Prefoldin subunit alpha poses a mixed chemical problem for a binder. Its site spans helices where leucines lie among glutamates and glutamines, and strands that offer nonpolar side chains and backbone hydrogen bonds. A partner must cover the oily patches while accommodating the charges beside them. All structures and binding effects here are computed, not measured.

Target sequence: MEEKQVELRNLTNEIEQLQNQANVHNQNLELLTLSVQEMRQTVETLEELKSTEPGREILLPLGTGSFIKSTLKKNDRVIIGVGAGFSIEKEVDEAKAIVDKRIQETDTALQQTRERLAEISGRLEDITPRWQNLYRELSEGQAGTI

The starting design is a 64-residue minibinder with two helices: MLILFLDEGFTPELLEALRAMMQARDRFRAALRSGDGDILEALRQYRQAMQDFQRVYREARRSR

Predicted structure:
Amino acid sequence: MEEKQVELRNLTNEIEQLQNQANVHNQNLELLTLSVQEMRQTVETLEELKSTEPGREILLPLGTGSFIKSTLKKNDRVIIGVGAGFSIEKEVDEAKAIVDKRIQETDTALQQTRERLAEISGRLEDITPRWQNLYRELSEGQAGTI
Amino acid sequence: MLILFLDEGFTPELLEALRAMMQARDRFRAALRSGDGDILEALRQYRQAMQDFQRVYREARRSR
């Protein structure tokens, strides 16, 4: 009786820890997926910039959903962010290569996060039946006493 | 992110999708800075708005 009560408590704690870990990993998946979406849009924009002649009309955001039309003056170099609030100027092809590498690194992190979630799911599948049997057994014993 | 609209294919739908995406981005960044509100919901809305913009943008390019 006491041994089964301790086992039920330990499994309950493990299930809670696994569920909390899965929640953290799911949040990380959402952040990484957003990051990949942003970087893919940047690559698509860089590709279009390469095919565009100077003098084409562009939209510049003013904020609050407002825009101003401008003209593209020079399109062979871009300023890209490199972290910690810093930006550098690069040729379009070089900037694209930098962003492509970041996409690859982020895809690796996504894969690792999905693998960790699969491990957590597998462990939950392994222990949940034992938890349910112990819970039922101990609950039926208590109901029979009353 | 800077979006370049480089041809005459502007549509009300494309401009609205761009505006919605940028507003969702601003709300997400504001939620991150303040720690107020539902950061995770703001993130999901930004992801959805970006996905919607990308779909509308690709559709507009195909119709040319």
């Amino acid at each position: 009786m006491e041994e089964k009560q301790v086992e039920l408590r330990n499994l309950t704690n493990e299930i809670e820890q696994l569920q909390n870990q899965a929640n953290v990993h799911n949040q990380n998946l959402e952040l990484l997926t957003l990051s990949v979406q942003e970087m893919r849009q940047t690559v698509e924009t860089l590709e279009e910039l390469k095919s565009t002649e100077p003098g084409r009309e562009i939209l510049l955001p003013l904020g609050t959903g407002s825009f101003i039309k401008s003209t593209l003056k020079k399109n062979d170099r871009v300023i890209i962010g490199v972290g910690a609030g810093f930006s550098i100027e690069k040729e379009v092809d070089e900037a694209k290569a930098i962003v492509d590498k970041r996409i690859q690194e982020t895809d690796t992190a996504l894969q690792q996060t999905r693998e960790r979630l699969a491990e957590i799911s597998g462990r939950l599948e392994d222990i949940t039946p034992r938890w349910q049997n112990l819970y039922r057994e101990l609950s039926e014993g208590q109901a029979g006493t009353i | 992110m800077l979006i370049l609209f480089l041809d005459e294919g502007f549509t009300p739908e494309l401009l609205e999708a761009l505006r919605a995406m940028m507003q969702a981005r601003d709300r997400f960044r504001a939620a991150l800075r303040s720690g107020d509100g539902d950061i995770l919901e703001a993130l999901r809305q930004y992801r959805q708005a970006m996905q919607d913009f990308q779909r509308v943008y690709r559709e507009a390019r195909r119709s040319r």

Each mutant is made from the working design, the best so far, and compared with it. Replaced residues belong to the binder, and the residues they contact belong to the target.

The first mutant changes Met50 to Lys and Tyr57 to Asp in helix 2, where Met50 rests on Gln37 and Glu38 and Tyr57 hydrogen-bonds to Glu48. Carrying both, the binder is predicted to attach less firmly. No reliable pose emerges; an aspartate near Glu48 may be repelled.

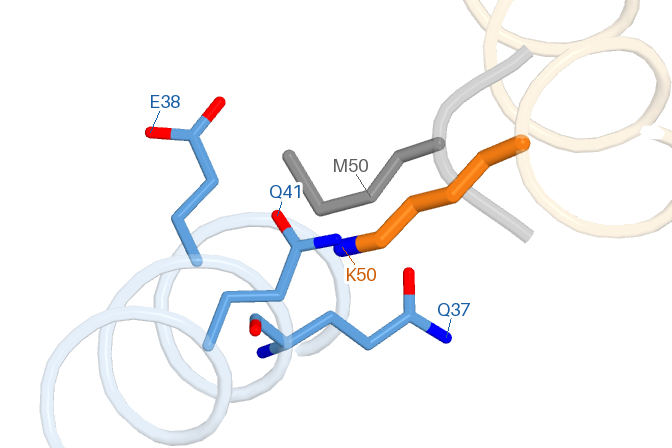
Met50 to Lys near target Gln37, Glu38 and Gln41, with the old side chain gray, the new orange and target residues blue. The close-ups each come from a single predicted structure, whose polar contacts are dashed; the description keeps to bonds found in a majority of the models.

Phe5 to Tyr and Leu6 to Ile alter N-terminal residues that graze the strand around Ile58, while Leu43 to Phe alters a contact with Glu30 and Leu31. Predicted affinity falls below that of the working design. The pose is uncertain, perhaps because of the added hydroxyl or the bulk at position 43.

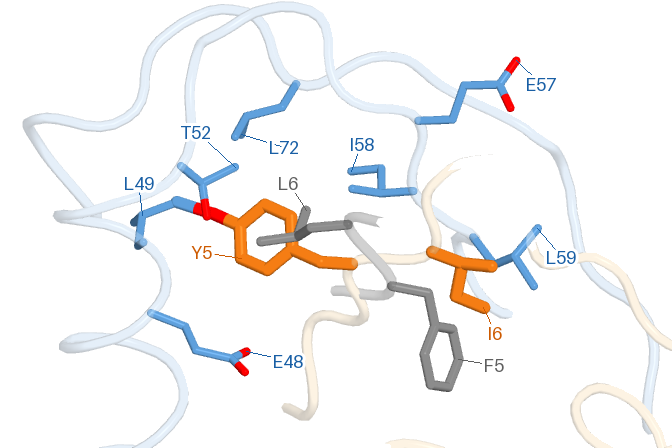
Phe5 to Tyr and Leu6 to Ile, with target Glu48, Leu49 and Glu57 to Leu59.

Leu6 to Ile is next paired with Leu2 to Ala, which barely reaches Thr45, Leu59 and Pro61, and Phe28 to Tyr, which sits on Leu34. The modelled binder holds about as firmly. Ile6 packs along the strand and pairs backbones with Glu57, while Tyr28 only brushes Leu34, so the effects may cancel. The working design stays.

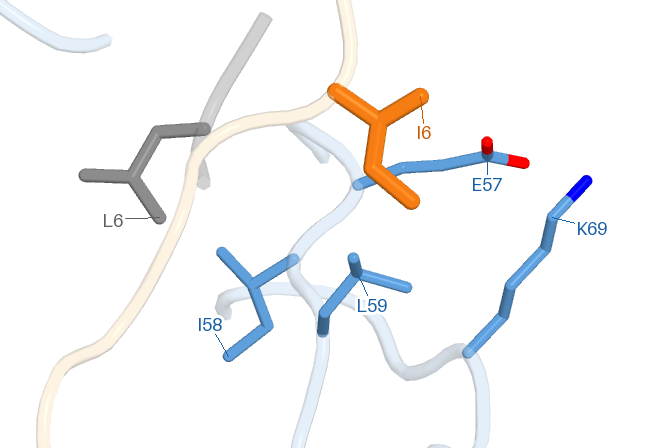
Leu6 to Ile, with the old binder overlaid on the new pose, beside target Glu57, Ile58, Leu59 and Lys69.

Met22 to Trp, Arg47 to Tyr and Met50 to Tyr replace residues lying on Pro61 and Phe67, Thr33 and Leu34, and Gln37 and Glu38, respectively. This mutant is the weaker predicted binder. It has no dependable pose, possibly because rigid rings fit poorly where flexible chains lay.

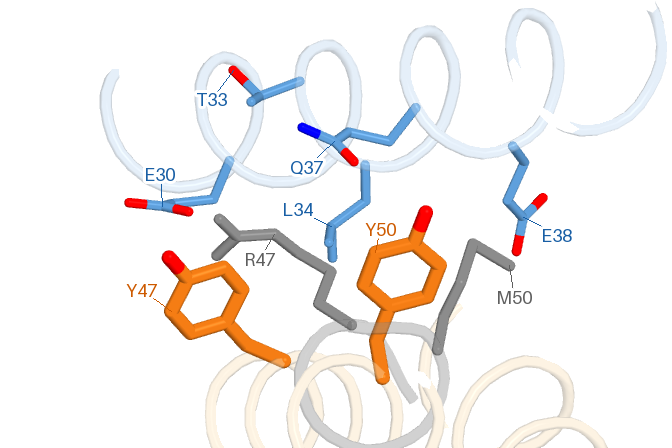
Arg47 to Tyr and Met50 to Tyr, with target Thr33, Leu34, Gln37 and Glu38.

Leu6 to Tyr and Asp7 to Glu change light contacts around Arg56, and Arg61 to Leu replaces a salt-bridge partner of Glu48. The set is a predicted loss for binding. The pose is unresolved, but leucine cannot pair with a carboxylate, a plausible cost.

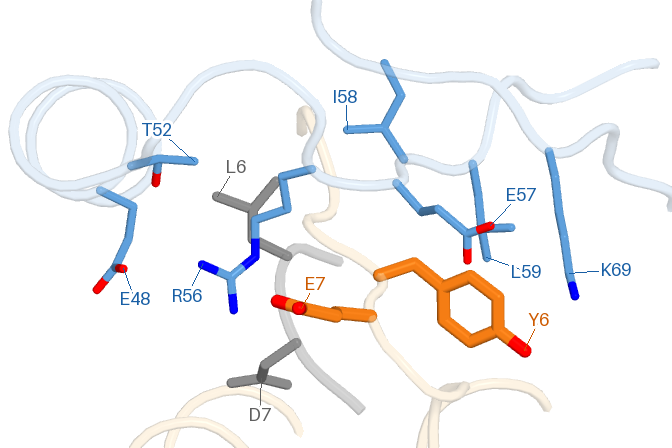
Leu6 to Tyr and Asp7 to Glu, with target Glu48 and Arg56 to Leu59.

Ile3 to Asn and Phe53 to Met affect residues that skim Thr45 and Leu59, and Gln41, respectively. The model suggests a worse binder. It gives no trustworthy pose, and such faint starting contacts do not explain the decline.

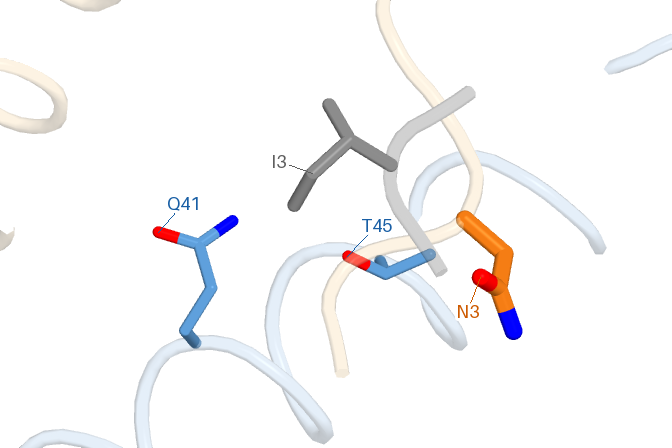
Ile3 to Asn, overlaid on the earlier pose, near target Gln41 and Thr45.

Leu2 to Val comes with Met22 to Ala, at the Pro61 and Phe67 contact, and Tyr46 to His, where the tyrosine covers Leu34 and hydrogen-bonds to Glu38. The binder is expected to attach with similar firmness, and the working design stays. His46 preserves both interactions, while Ala22 loses touch, suggesting that Met22 is dispensable here.

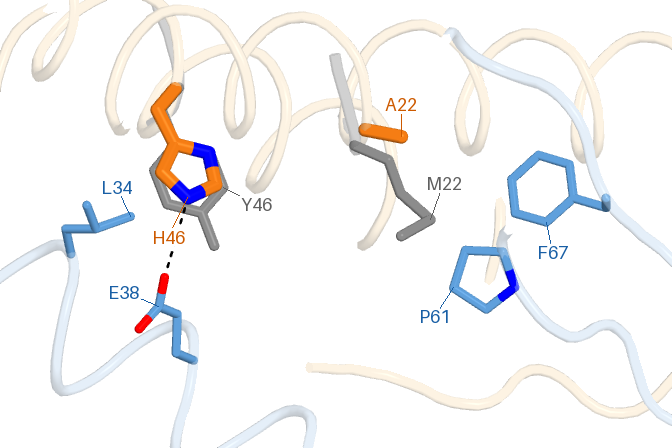
Tyr46 to His and Met22 to Ala, with target Leu34, Glu38, Pro61 and Phe67.

Leu40 to Phe, Gln51 to Arg and Arg61 to Lys alter helix 2 residues that pack against Gln27, graze Gln37 and bridge to Glu48, respectively. Computed affinity rises, and this becomes the working design. Phe40 extends onto Glu30 and binder Leu43 reaches Leu34, whereas Arg51 and Lys61 make little contact. Broader packing is a likely cause, though no replacement is isolated.

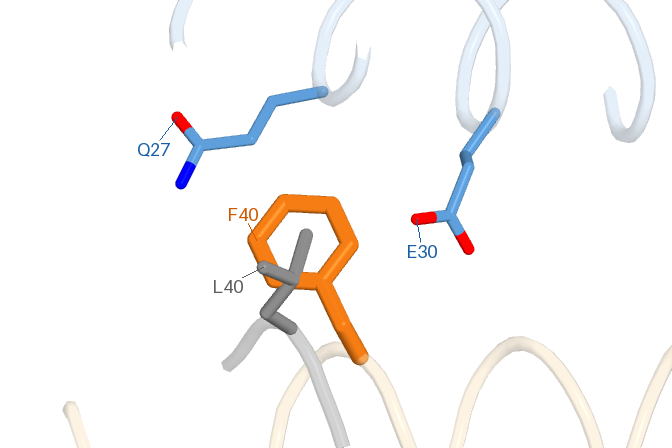
Leu40 to Phe beside target Gln27 and Glu30.

Next come Leu18 to Phe, on Phe67; Arg47 to Met, on Thr33, Leu34 and Gln37; and Gln54 to Arg, on Gln41. The binder holds more firmly in the model, and all are carried forward. Phe18 meets Phe67, Met47 keeps the Thr33 and Leu34 packing without the hydrogen bonds to Gln37, and Arg54 forms a salt bridge with Glu44. Aromatic contact and charge pairing may both help.

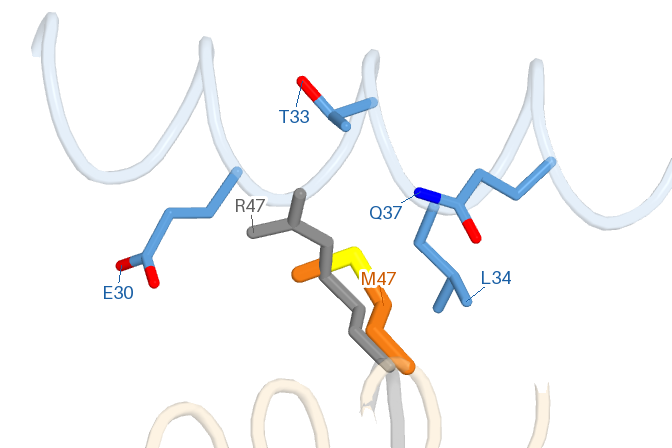
Arg47 to Met, with target Glu30, Thr33, Leu34 and Gln37.

Phe10 to Tyr and Arg25 to Tyr change glancing contacts with Leu59 and Glu38, while Arg19 to Ser shortens a residue that lies on Phe67 and hydrogen-bonds to the Gly65 backbone. This mutant is a far weaker predicted binder. No clear pose remains; serine is probably too short to do the arginine's job.

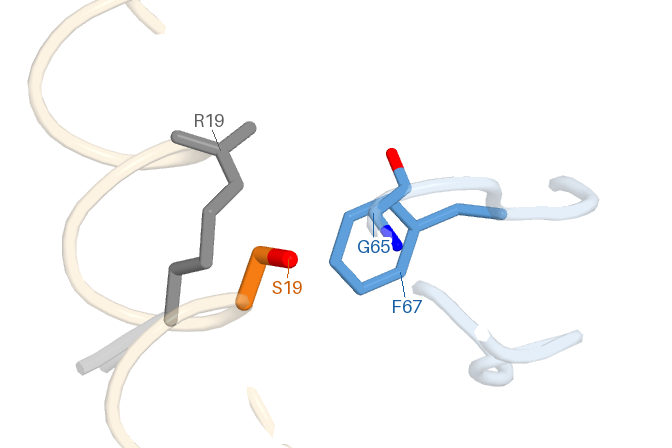
Arg19 to Ser near target Gly65 and Phe67.

In the working design, Phe5 now nestles among Glu48, Thr52, Arg56, Ile58 and Leu72, Arg44 pairs with Glu30, and Met50 lies on Gln37 and Gln41. Phe5 to Arg, Arg44 to Phe and Met50 to Gly together are a large predicted loss. The pose is unreliable. Charge in a partly oily pocket, a missing salt bridge and a helix-loosening glycine could each contribute.

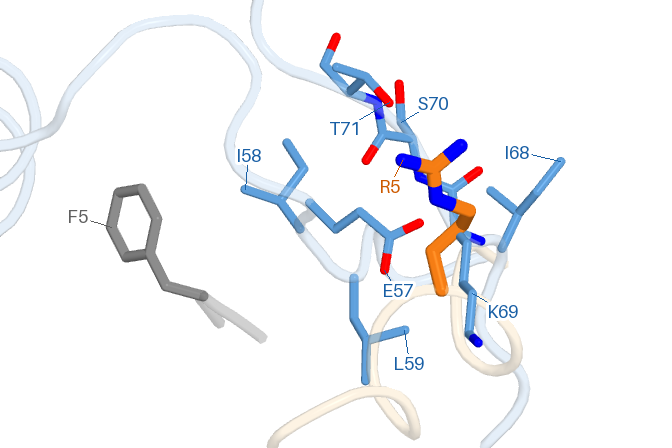
Phe5 to Arg, overlaid on the earlier pose, with target Glu57 to Leu59 and Ile68 to Thr71.

Ile3 to Ser, Phe40 to Tyr and Arg54 to Gly replace contacts with Thr45 and Ile58, with Gln27, Glu30 and Leu31, and with Glu44, respectively. The prediction is a much worse binder, with no settled pose. Glycine forfeits the salt bridge, and serine, like asparagine earlier, may be too polar for position 3.

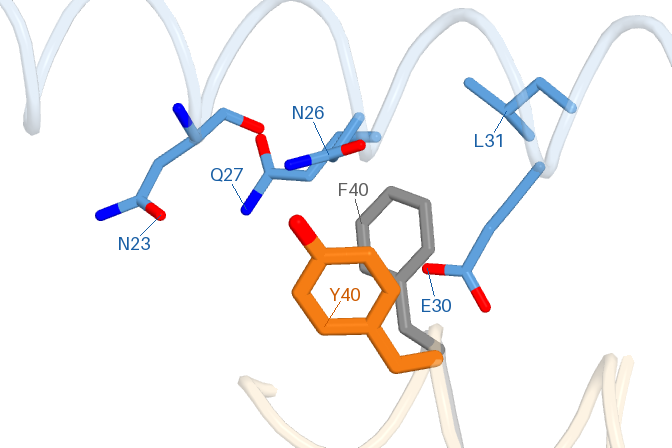
Phe40 to Tyr, overlaid on the earlier pose, with target Asn23, Asn26, Gln27, Glu30 and Leu31.

Leu2 to Gly removes a side chain lying on Gln41 and Thr42, and Leu32 to Tyr changes a helix 1 residue with no lasting contact. The binder is predicted to attach more firmly, and both are kept. The new residues touch the target only lightly, but binder Ile3 gains Leu60, and Phe5 gains Thr45 and Leu49. Glycine may let the N-terminal segment reseat.

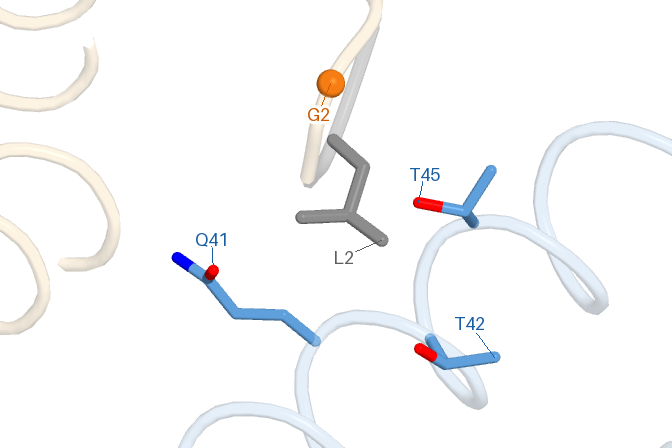
Leu2 to Gly, with target Gln41, Thr42 and Thr45.

Leu6 to Phe enlarges a residue now paired with Glu57 and packed against Ile58, Leu59 and Lys69. Asp26 to Leu and Tyr32 to Ile alter faint contacts near Thr64 and Leu31. Predicted affinity stands far below that of the working design. Phe6 keeps the pairing but loses Ile58 and a hydrogen bond to Arg56, and binder Ile3 and Phe5 lose their recent gains. A ring may displace this segment.

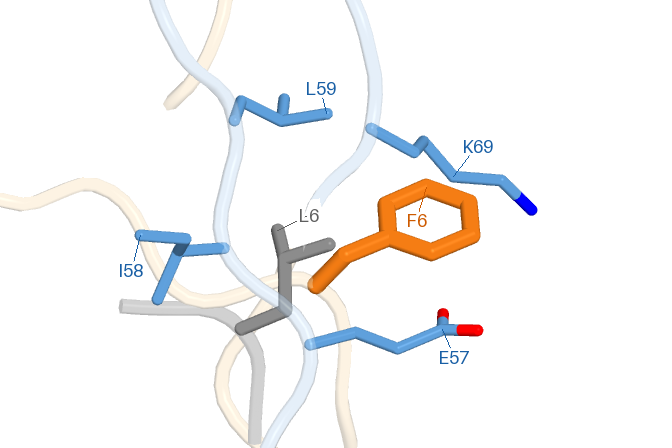
Leu6 to Phe, with target Glu57, Ile58, Leu59 and Lys69.

Met1 to Gly trims a residue that rests on Thr45 and bonds through its backbone to Gln41, while Gly9 to Ser and Asp36 to Ala change loop residues without steady contacts. The modelled binder holds more firmly and becomes the working design. Gly1 keeps the hydrogen bond, binder Phe5 regains Thr52, and binder Asp7 loses a salt bridge to Arg56. These shifts do not clearly explain the gain.

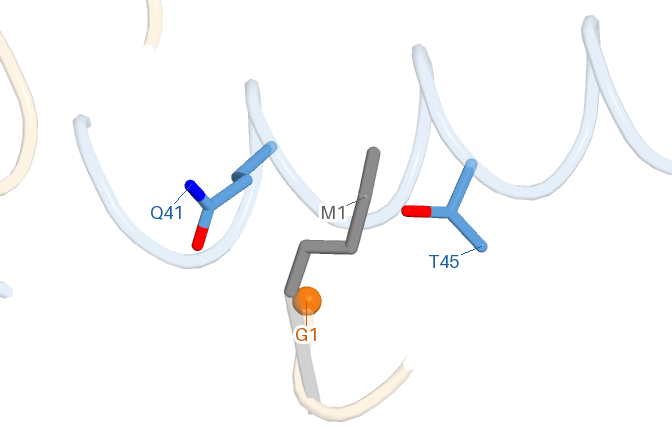
Met1 to Gly near target Gln41 and Thr45.

Gly2 to Leu restores a side chain where glycine skims Leu59 to Pro61, and Arg19 to Ile replaces the contact with Gly65 and Phe67. This mutant is the weaker predicted binder. Leu2 makes little contact, and Ile19 keeps Phe67 but loses Gly65. Either replacement could be responsible.

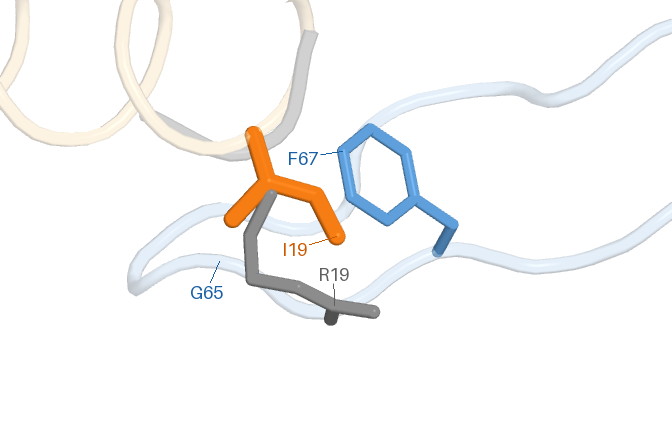
Arg19 to Ile beside target Gly65 and Phe67.

Leu15 to Phe alters a contact with Phe67, alongside Gly37 to Pro and Asp52 to Asn, both out of steady contact. Computed binding is essentially unchanged, and the working design stays. Phe15 adds Leu59, but binder Arg19 releases Gly65, perhaps an even trade.

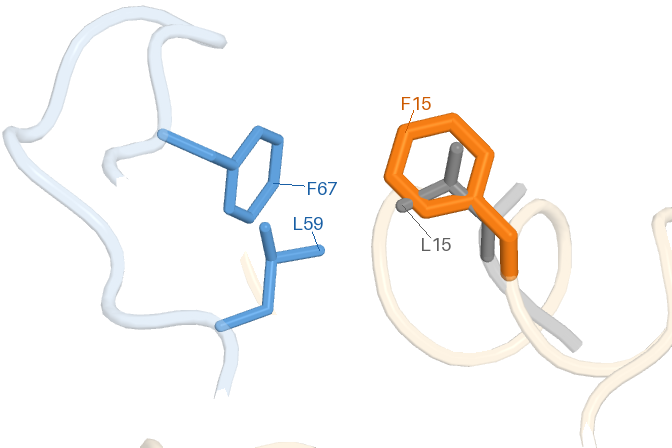
Leu15 to Phe, with target Leu59 and Phe67.

The best design is the mutant that introduced Gly1, Ser9 and Ala36. It also carries Gly2, Phe18, Tyr32, Phe40, Met47, Arg51, Arg54 and Lys61, and is predicted to bind far better than the start, with a confidently modelled interface.

Final sequence: GGILFLDESFTPELLEAFRAMMQARDRFRAAYRSGAGDIFEALRQYMQAMRDFRRVYREAKRSR

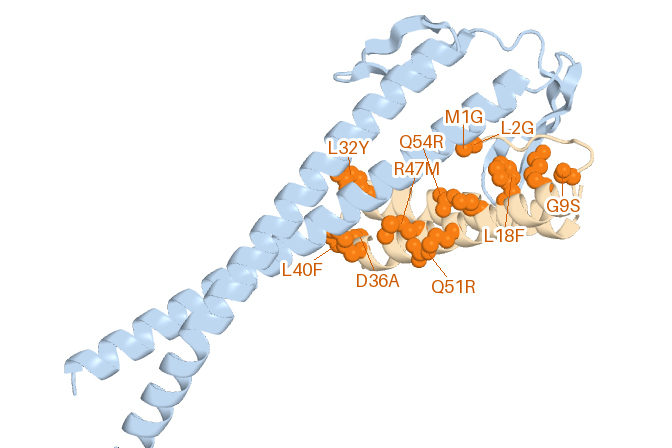
The final complex, with the target pale blue, the binder pale orange and side chains that differ from the start as orange spheres.

The predictions favor an N-terminal segment whose Leu4 and Leu6 pair backbones with target Leu59 and Glu57. It does best with glycines at positions 1 and 2, nonpolar Ile3, Phe5 in the pocket lined by target Leu49, Ile58 and Leu72, and an aliphatic residue at 6. Target Phe67 suits nonpolar residues at binder positions 15 and 18, with Arg19 reaching the Gly65 loop.

Along the target helix, the predictions favor packing by binder Phe40, Leu43, Met47 and Met50, and a ring at 46 that hydrogen-bonds to Glu38. Positive residues at 44, 54, 58 and 61 complement target Glu30, Glu44 and Glu48. They disfavor mutants with polar residues at 3 or 5, rings at 6, or loss of Arg19, Met50 or the helix 2 salt bridges. Because replacements were tested in groups, each single-position preference remains an inference.